The target is a STAS/SEC14 domain-containing protein from an unclassified Sphingomonas, and its sequence here may cover just one domain. Its site is largely helical, with charged side chains beside a nonpolar patch and a short loop at one edge.

Target sequence: MSDTTQKFTVRYDAGSRTLHWRMAGFWNPEDVTAFALAMRAAVEPLGDPTPQMRGLCDSRDFPVQSAEVAQALGHLNRMIQSVRRGPTAIVVGSMMNKLQAERALQSPNLRVFLDMEEARAWLDQHALQ

The binder is an antibody Fv, numbered sequentially along each chain, which starts as: VH: QVQLVQSGGGVVQPGRSLKLSCLASGYNITDHEANWVKQRPGRGLEWIGRIDSKTGGTHYNQDFKDRFTISRDKSKNTLYLQMNSLRPEDTAVYYCAREENNALADWGQGTLVTVSS VL: DIQMTQSPSTLSASVGDRVTITCKASENILNFLSWYQQKPGKAPKLLIYGASNLQTGVPSRFSGSGSGTDFTLTISSLQPDDFATYYCGQSFIFTVTFGQGTKVEVK

A model of the two together, with the target as the first chain:
């Protein structure tokens, strides 16, 4: 039986220099806090300045969230983008989710996709310094 | 049980350097992040920076980044603050603190540094 | 850079009073807010972490509330040991910033 109750995962892969995260299910504000801690734990050990890295988010199982959660995630994204440099690809499960993500996650070098392979291709086009 | 015992302070002339020490006991420094905090006489708390003792990764307050360096020695369970090009405004008590639950949970006793002309 | 603003700067109170201290963040910091107590000549002591969680060994008359940008430390019935300076501190994403402090002194 696979564990389907896990609401997120975060992992940095040093070999590909890619921060991977997955988001799933309906969240409450406490889930955003736990996610923020996981994101910090993945990035903070890399030091200051943080090395350039790719970001790849799998949010295909992440439904439209409450306004409160969406606003908190948008703010968290802005804070992380202020310290993490490089392209970020967000993969979503529907056009509705794409529109919400684009409103909430307005950042340079961040792009939202419906298709995982398109997201990977786009990330591969960016050279990291 | 957790104790942070600080040393290395004193009176120094402007322009000189000083290295502060923070000896941890009751836990392994690789299990918790550590922070340094400055407090000028009669003033509030000012964060200097943080270190992840397992990796050596650091983050700094921009005001200190060019002159202060945080490091550690895992084998001695000790944290350090290297202060260079000291100025009179660096006169302060310096604290090391162990981080737990994203808060500064345990504090050293503080080390007074006086930079006098 | 996240700014933390405490109010009031100084508060005069009597033993038995209910004391409230507020802390406002310049940006949403979720619940990454801690409260510290400091007495003259001593290191700060953690009272509250995660906005509302009481640190081990801290008396239950201390409580914290709030999230986002507005936070409150409450002392339900002030005791003689509680005359001190209180600081809030945020630890959201990589940096730490403290409020300027609130001195609670004898009325």
């Amino acid at each position: 039986m696979s564990d389907t109750t896990q609401k997120f995962t975060v992992r940095y892969d040093a070999g590909s220099r890619t921060l991977h995260w997955r988001m799933a299910g309906f969240w409450n504000p406490e889930d955003v806090t736990a996610f923020a801690l996981a994101m910090r734990a993945a990035v903070e050990p890399l030091g200051d300045p943080t090395p350039q890295m790719r970001g790849l988010c799998d949010s295909r199982d992440f439904p439209v969230q409450s306004a409160e959660v969406a606003q908190a995630l948008g703010h968290l994204n802005r804070m992380i983008q202020s310290v993490r440099r490089g392209p970020t690809a967000i993969v979503v499960g529907s056009m509705m989710n794409k529109l919400q993500a684009e409103r909430a996650l307005q950042s340079p070098n961040l792009r939202v996709f419906l298709d995982m392979e398109e997201a990977r291709a786009w990330l591969d086009q960016h050279a990291l310094q | 049980q957790v104790q942070l015992v600080q040393s290395g302070g004193g009176v120094v002339q402007p322009g000189r350097s000083l290295k502060l020490s923070c000896l941890a006991s009751g836990y392994n420094i690789t299990d918790h992040e550590a922070n340094w905090v400055k407090q000028r006489p009669g003033r509030g708390l000012e964060w200097i920076g943080r270190i992840d003792s397992k990796t050596g990764g650091t983050h700094y307050n921009q005001d200190f980044k060019d002159r202060f360096t945080i490091s550690r020695d895992k084998s001695k369970n000790t944290l350090y603050l290297q202060m260079n090009s000291l100025r009179p405004e660096d006169t302060a008590v310096y604290y090391c603190a162990r981080e737990e639950n994203n808060a500064l949970a345990d504090w050293g006793q503080g080390t007074l540094v006086t930079v006098s002309s | 850079d996240i700014q933390m603003t405490q109010s009031p700067s100084t508060l005069s109170a009597s033993v038995g009073d209910r004391v409230t201290i507020t802390c406002k963040a310049s940006e949403n910091i979720l619940n990454f807010l801690s409260w510290y107590q400091q007495k003259p000549g001593k290191a700060p002591k953690l009272l509250i972490y995660g906005a509302s969680n009481l640190q081990t060994g801290v008396p239950s008359r201390f409580s914290g509330s709030g999230s986002g940008t507005d936070f409150t430390l409450t002392i339900s019935s002030l005791q003689p040991d509680d005359f001190a300076t209180y600081y809030c501190g945020q630890s959201f994403i990589f940096t730490v910033t403290f409020g300027q402090g609130t001195k609670v002194e004898v009325k």

All structures and effects described here are computed, with each outcome decided by a model's assessment of the predicted interface rather than by experiment.

Initially, the heavy chain meets target R40, E44, P45 and D48, while the light chain lays phenylalanines against target A36, L37, V43, L76, M79 and their neighbors. Each design is compared with the parent sequence, the best one so far.

Heavy-chain T55->I with light-chain N28->S/F32->T ranks about level with the parent sequence, which is kept. Isoleucine still rests on target P45 but cannot hydrogen-bond to its backbone, and serine preserves the contacts with target H75. Threonine only grazes the target T33, A36 and L37 patch that phenylalanine covered. New packing by nearby light-chain residues may compensate.

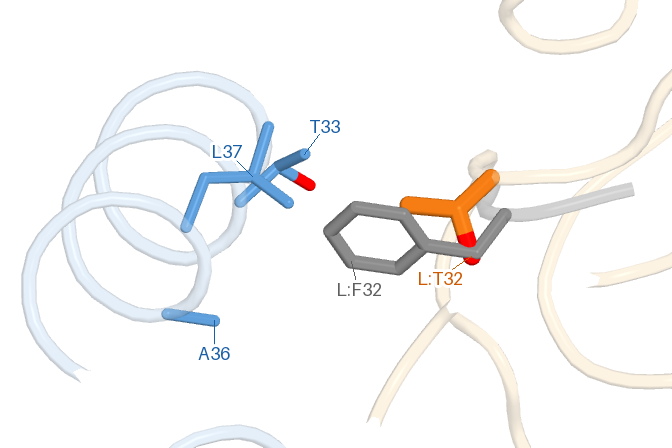
Light-chain F32->T beside target T33, A36 and L37, with the old side chain gray, the new one orange and target residues blue. Here and below, any dashes link polar atoms that lie close in one sampled model; the text goes by what most predictions agree on, which may be fewer bonds.

Light-chain S91->R is strongly favored by the calculation and is carried forward. This CDR-L3 position keeps its backbone hydrogen bond to target R40, while the longer side chain now lies against R40 and forms a salt bridge with target E44. These gains appear to outweigh both the closeness of two positive charges and the loss of heavy-chain E33's salt bridge with R40.

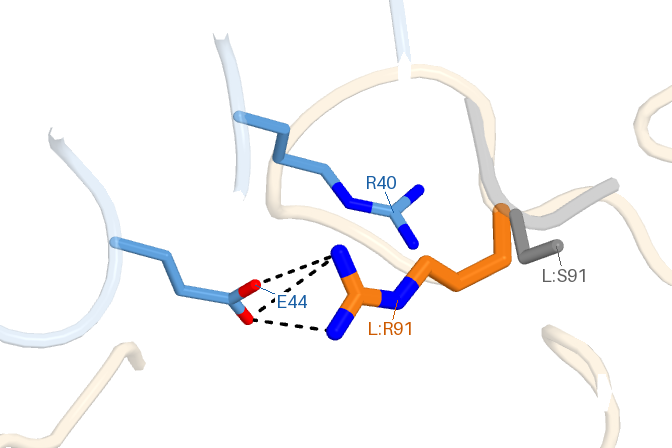
Light-chain S91->R with target R40 and E44.

Light-chain R91->Q ranks far lower. Glutamine hardly reaches target R40 and makes no salt bridge with target E44. Heavy-chain E33 and E99 pair with R40 instead, which seems a poor exchange for the arginine's charge and reach.

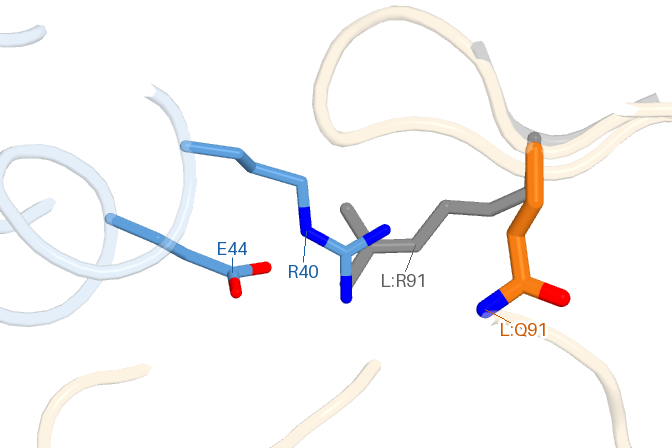
Light-chain R91->Q with target R40 and E44.

Heavy-chain R50->K leaves the ranking essentially unchanged and is not adopted. Lysine maintains the salt bridge from CDR-H2 to target E44, suggesting that either positive side chain serves here.

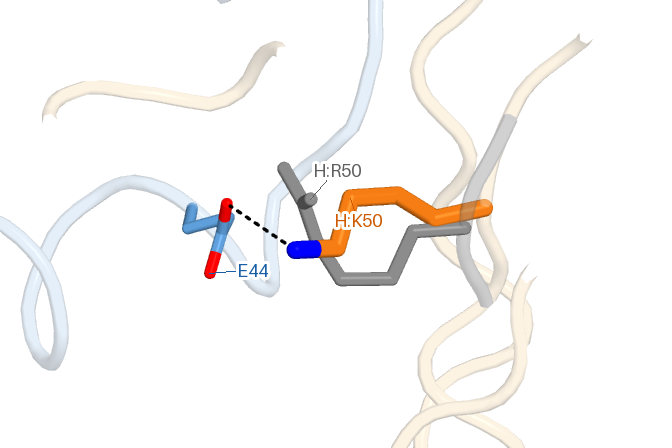
Heavy-chain R50->K beside target E44.

Light-chain L30->Y/R91->S/F94->I is much less likely to bind, by the model. In the parent sequence, the leucine touches target V32 and A72, the arginine pairs with target E44, and the phenylalanine covers target R40, V43, E44 and V83. The model cannot place this design reliably, so its contacts are unknown. Losing the arginine is a plausible contributor, but the substitutions are not separated.

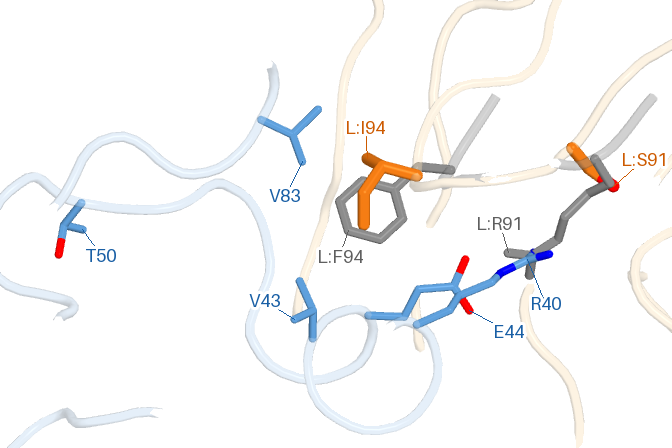
Light-chain R91->S/F94->I with target R40, V43, E44, T50 and V83.

Light-chain F92->S is predicted to weaken binding. The backbone hydrogen bond to target R40 survives, but the ring's packing against target H75, L76 and M79 disappears, as do several CDR-H2 contacts. A small polar side chain probably leaves this largely nonpolar surface poorly covered.

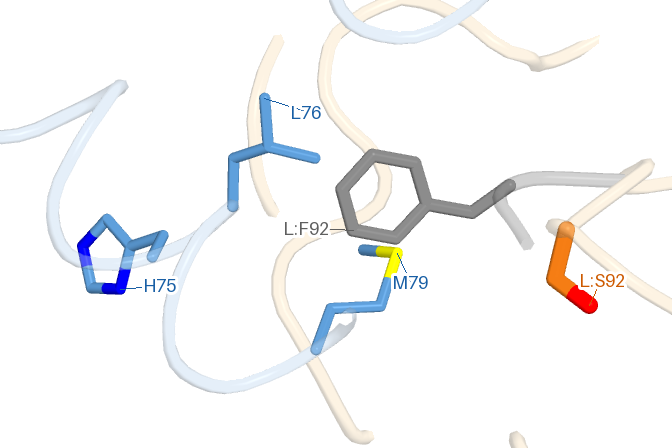
Light-chain F92->S with target H75, L76 and M79.

Light-chain I93->V ranks higher and joins the parent sequence. Valine keeps the contact with target M79 and adds one with target R40, while heavy-chain D52 and H59 settle against target P45 and V83, respectively. Trimming one carbon may let the whole Fv seat more closely.

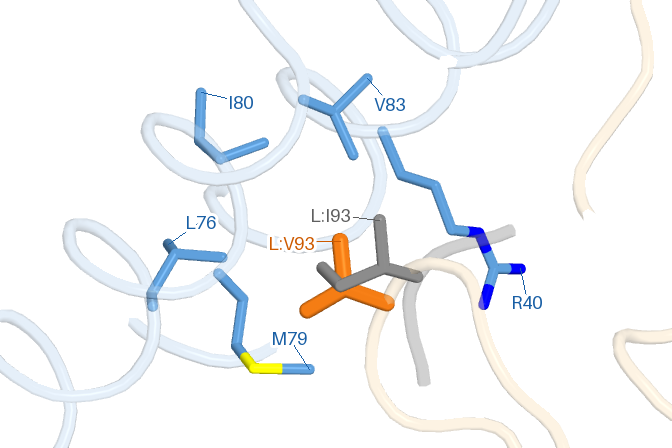
Light-chain I93->V among target R40, L76, M79, I80 and V83.

The calculation is indifferent to light-chain E27->M, so the parent sequence stands. This CDR-L1 glutamate forms a salt bridge with target R78 and a hydrogen bond with target H75. Methionine gives up both, stays against H75 and reaches target M79, apparently an even trade of polar for nonpolar contact.

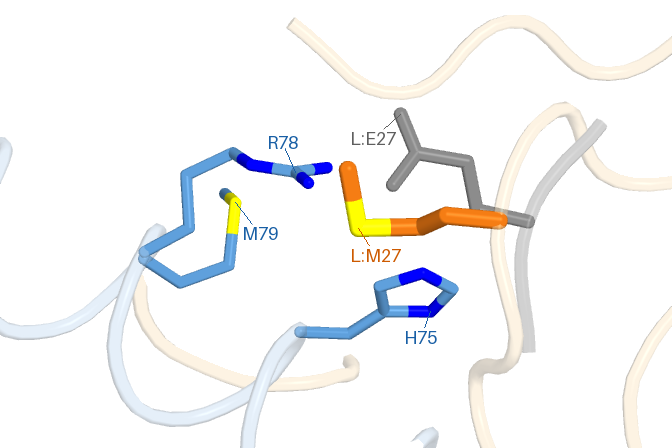
Light-chain E27->M with target H75, R78 and M79.

Heavy-chain D52->H/T55->S with light-chain E27->M is expected to help, and all three substitutions are carried forward. Histidine touches target E44 as well as P45, serine preserves threonine's hydrogen bond to the P45 backbone, and methionine again lies on target H75 and M79. Removing a negative charge near E44 could explain the gain. Methionine alone is neutral, but neither heavy-chain substitution can be credited separately.

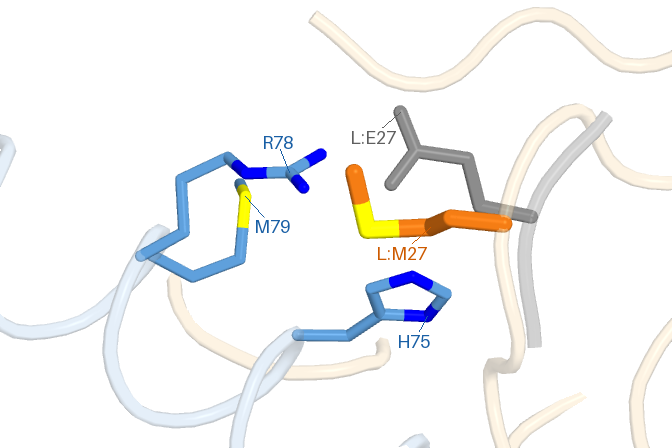
Light-chain E27->M in the combined design, with target H75, R78 and M79.

Light-chain F94->R is heavily disfavored by the calculation. Phenylalanine spans target R40, V43, E44, I80 and V83, whereas arginine retains only V83 and pairs with target D48. Light-chain contacts with target H75 are also lost. The new salt bridge seems unable to repay the loss of so much packing.

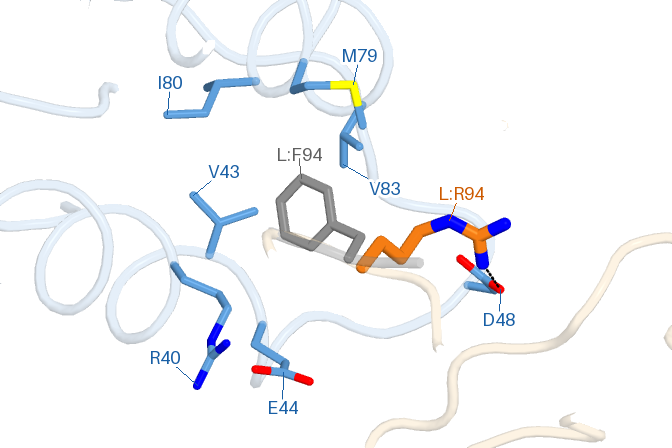
Light-chain F94->R with target R40, V43, E44, D48, I80 and V83.

Heavy-chain R50->Y/H59->F with light-chain L30->F is predicted to weaken binding greatly. Tyrosine replaces the salt bridge to target E44 with a hydrogen bond and packing, and heavy-chain F59 loses histidine's hydrogen bond to the E44 backbone. Light-chain F30 touches target T33 instead of V32 and A72. Poorer polar pairing around E44 is a reasonable suspect, though no single substitution is isolated.

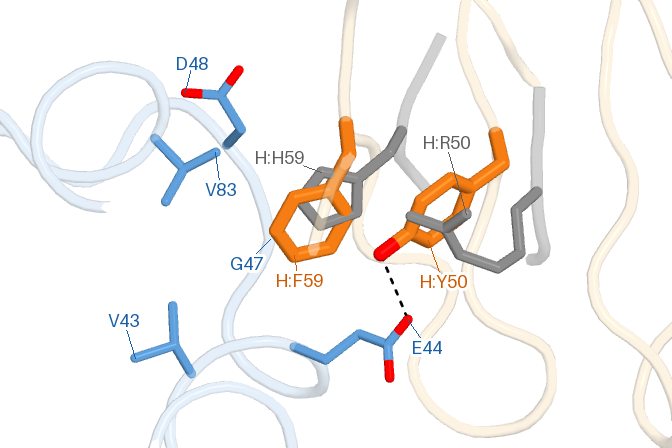
Heavy-chain R50->Y/H59->F with target V43, E44, G47, D48 and V83.

Heavy-chain N102->G is expected neither to help nor to hurt, and asparagine stays. Glycine loses the hydrogen bond from CDR-H3 to target R40 and scarcely meets that residue, so the bond appears dispensable.

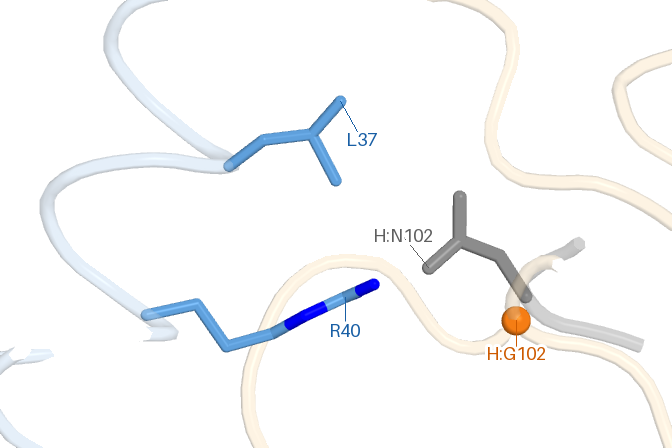
Heavy-chain N102->G near target L37 and R40.

With light-chain R91->D, the design ranks far below the parent sequence. Aspartate turns the like-charge encounter with target R40 into a salt bridge, but forfeits the packing on R40 and the pairing with target E44. Since serine and glutamine also fall well short of arginine, reaching E44 with a long positive side chain seems to matter more than complementing R40.

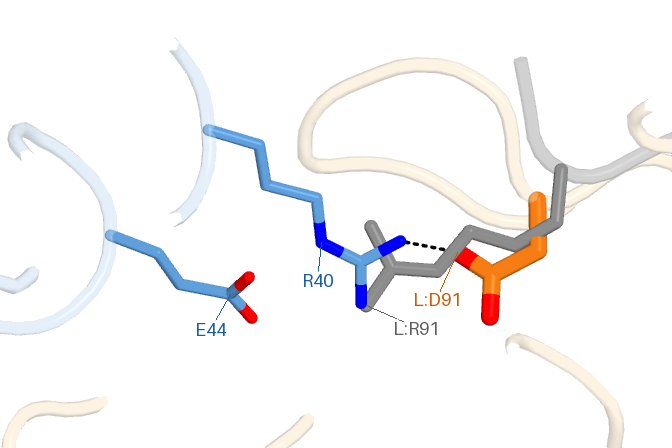
Light-chain R91->D with target R40 and E44.

Heavy-chain S55->A with light-chain F92->W/F94->Y is expected to hurt considerably. Alanine loses the hydrogen bond to the target P45 backbone, and tryptophan exchanges target H75 for A36. Tyrosine gains a backbone hydrogen bond to target E44 but leaves target R40. The larger rings may fit less well, although their effect cannot be separated from that of the missing serine hydroxyl.

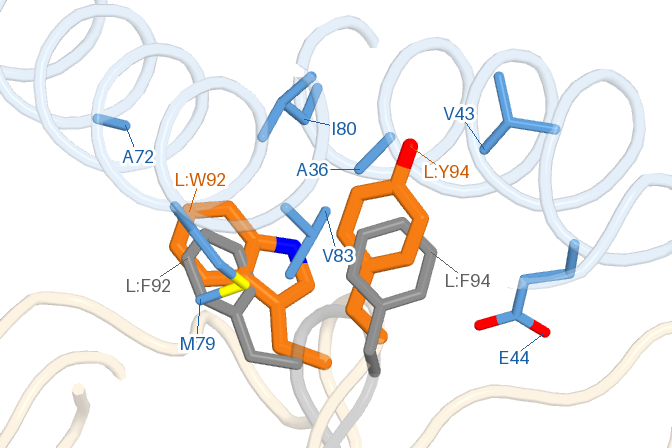
Light-chain F92->W/F94->Y with target A36, V43, E44, M79, I80 and V83.

Heavy-chain H52->V ranks about the same and is not retained. Valine touches target E44 and P45 just as histidine does, suggesting that an uncharged side chain suffices without the ring.

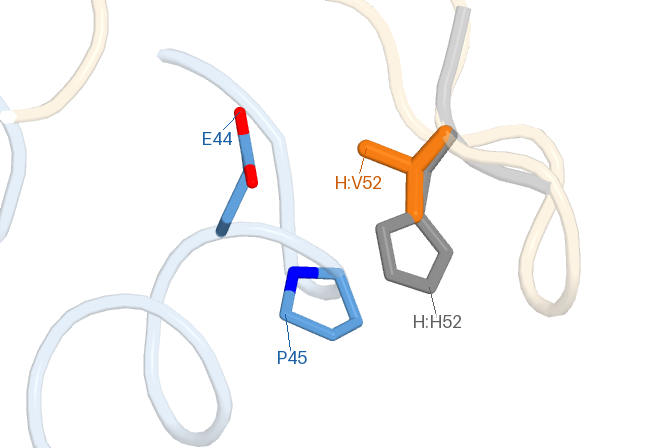
Heavy-chain H52->V beside target E44 and P45.

The best design overall combines heavy-chain D52->H/T55->S with light-chain E27->M/S91->R/I93->V. It ranks far above the start, and its interface is predicted with confidence.

Final sequence: VH: QVQLVQSGGGVVQPGRSLKLSCLASGYNITDHEANWVKQRPGRGLEWIGRIHSKSGGTHYNQDFKDRFTISRDKSKNTLYLQMNSLRPEDTAVYYCAREENNALADWGQGTLVTVSS VL: DIQMTQSPSTLSASVGDRVTITCKASMNILNFLSWYQQKPGKAPKLLIYGASNLQTGVPSRFSGSGSGTDFTLTISSLQPDDFATYYCGQRFVFTVTFGQGTKVEVK

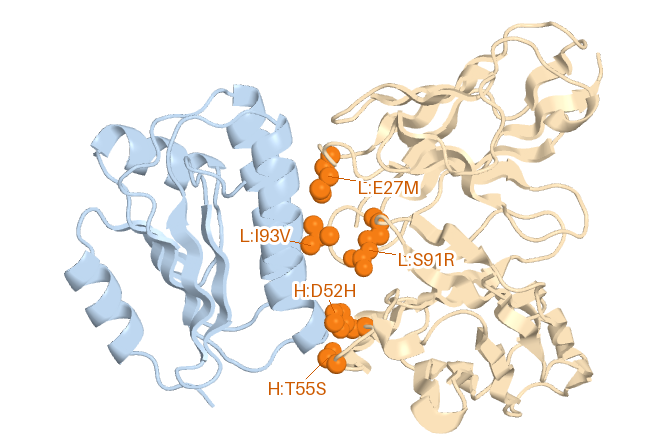
The final complex, with the target pale blue, the binder pale orange and side chains that differ from the start as orange spheres.

Against this target, the predictions favor an interface built around CDR-L3. Light-chain position 91 calls for arginine, lying along target R40 and pairing with E44. Phenylalanines at light-chain 92 and 94 cover the nonpolar surface of target V43, L76, M79, I80 and V83, with valine preferred to isoleucine between them. On the heavy chain, the favored designs meet target E44 and P45 with a positive residue at 50, an uncharged one at 52, a small hydroxyl-bearing one at 55 and histidine at 59, though this pattern rests largely on combined substitutions. Light-chain 27 and heavy-chain 102 tolerate the changes tried. The predictions discourage shorter neutral or acidic residues at light-chain 91, a small polar residue at 92, and a charge at 94, even when the substitution offers a new salt bridge.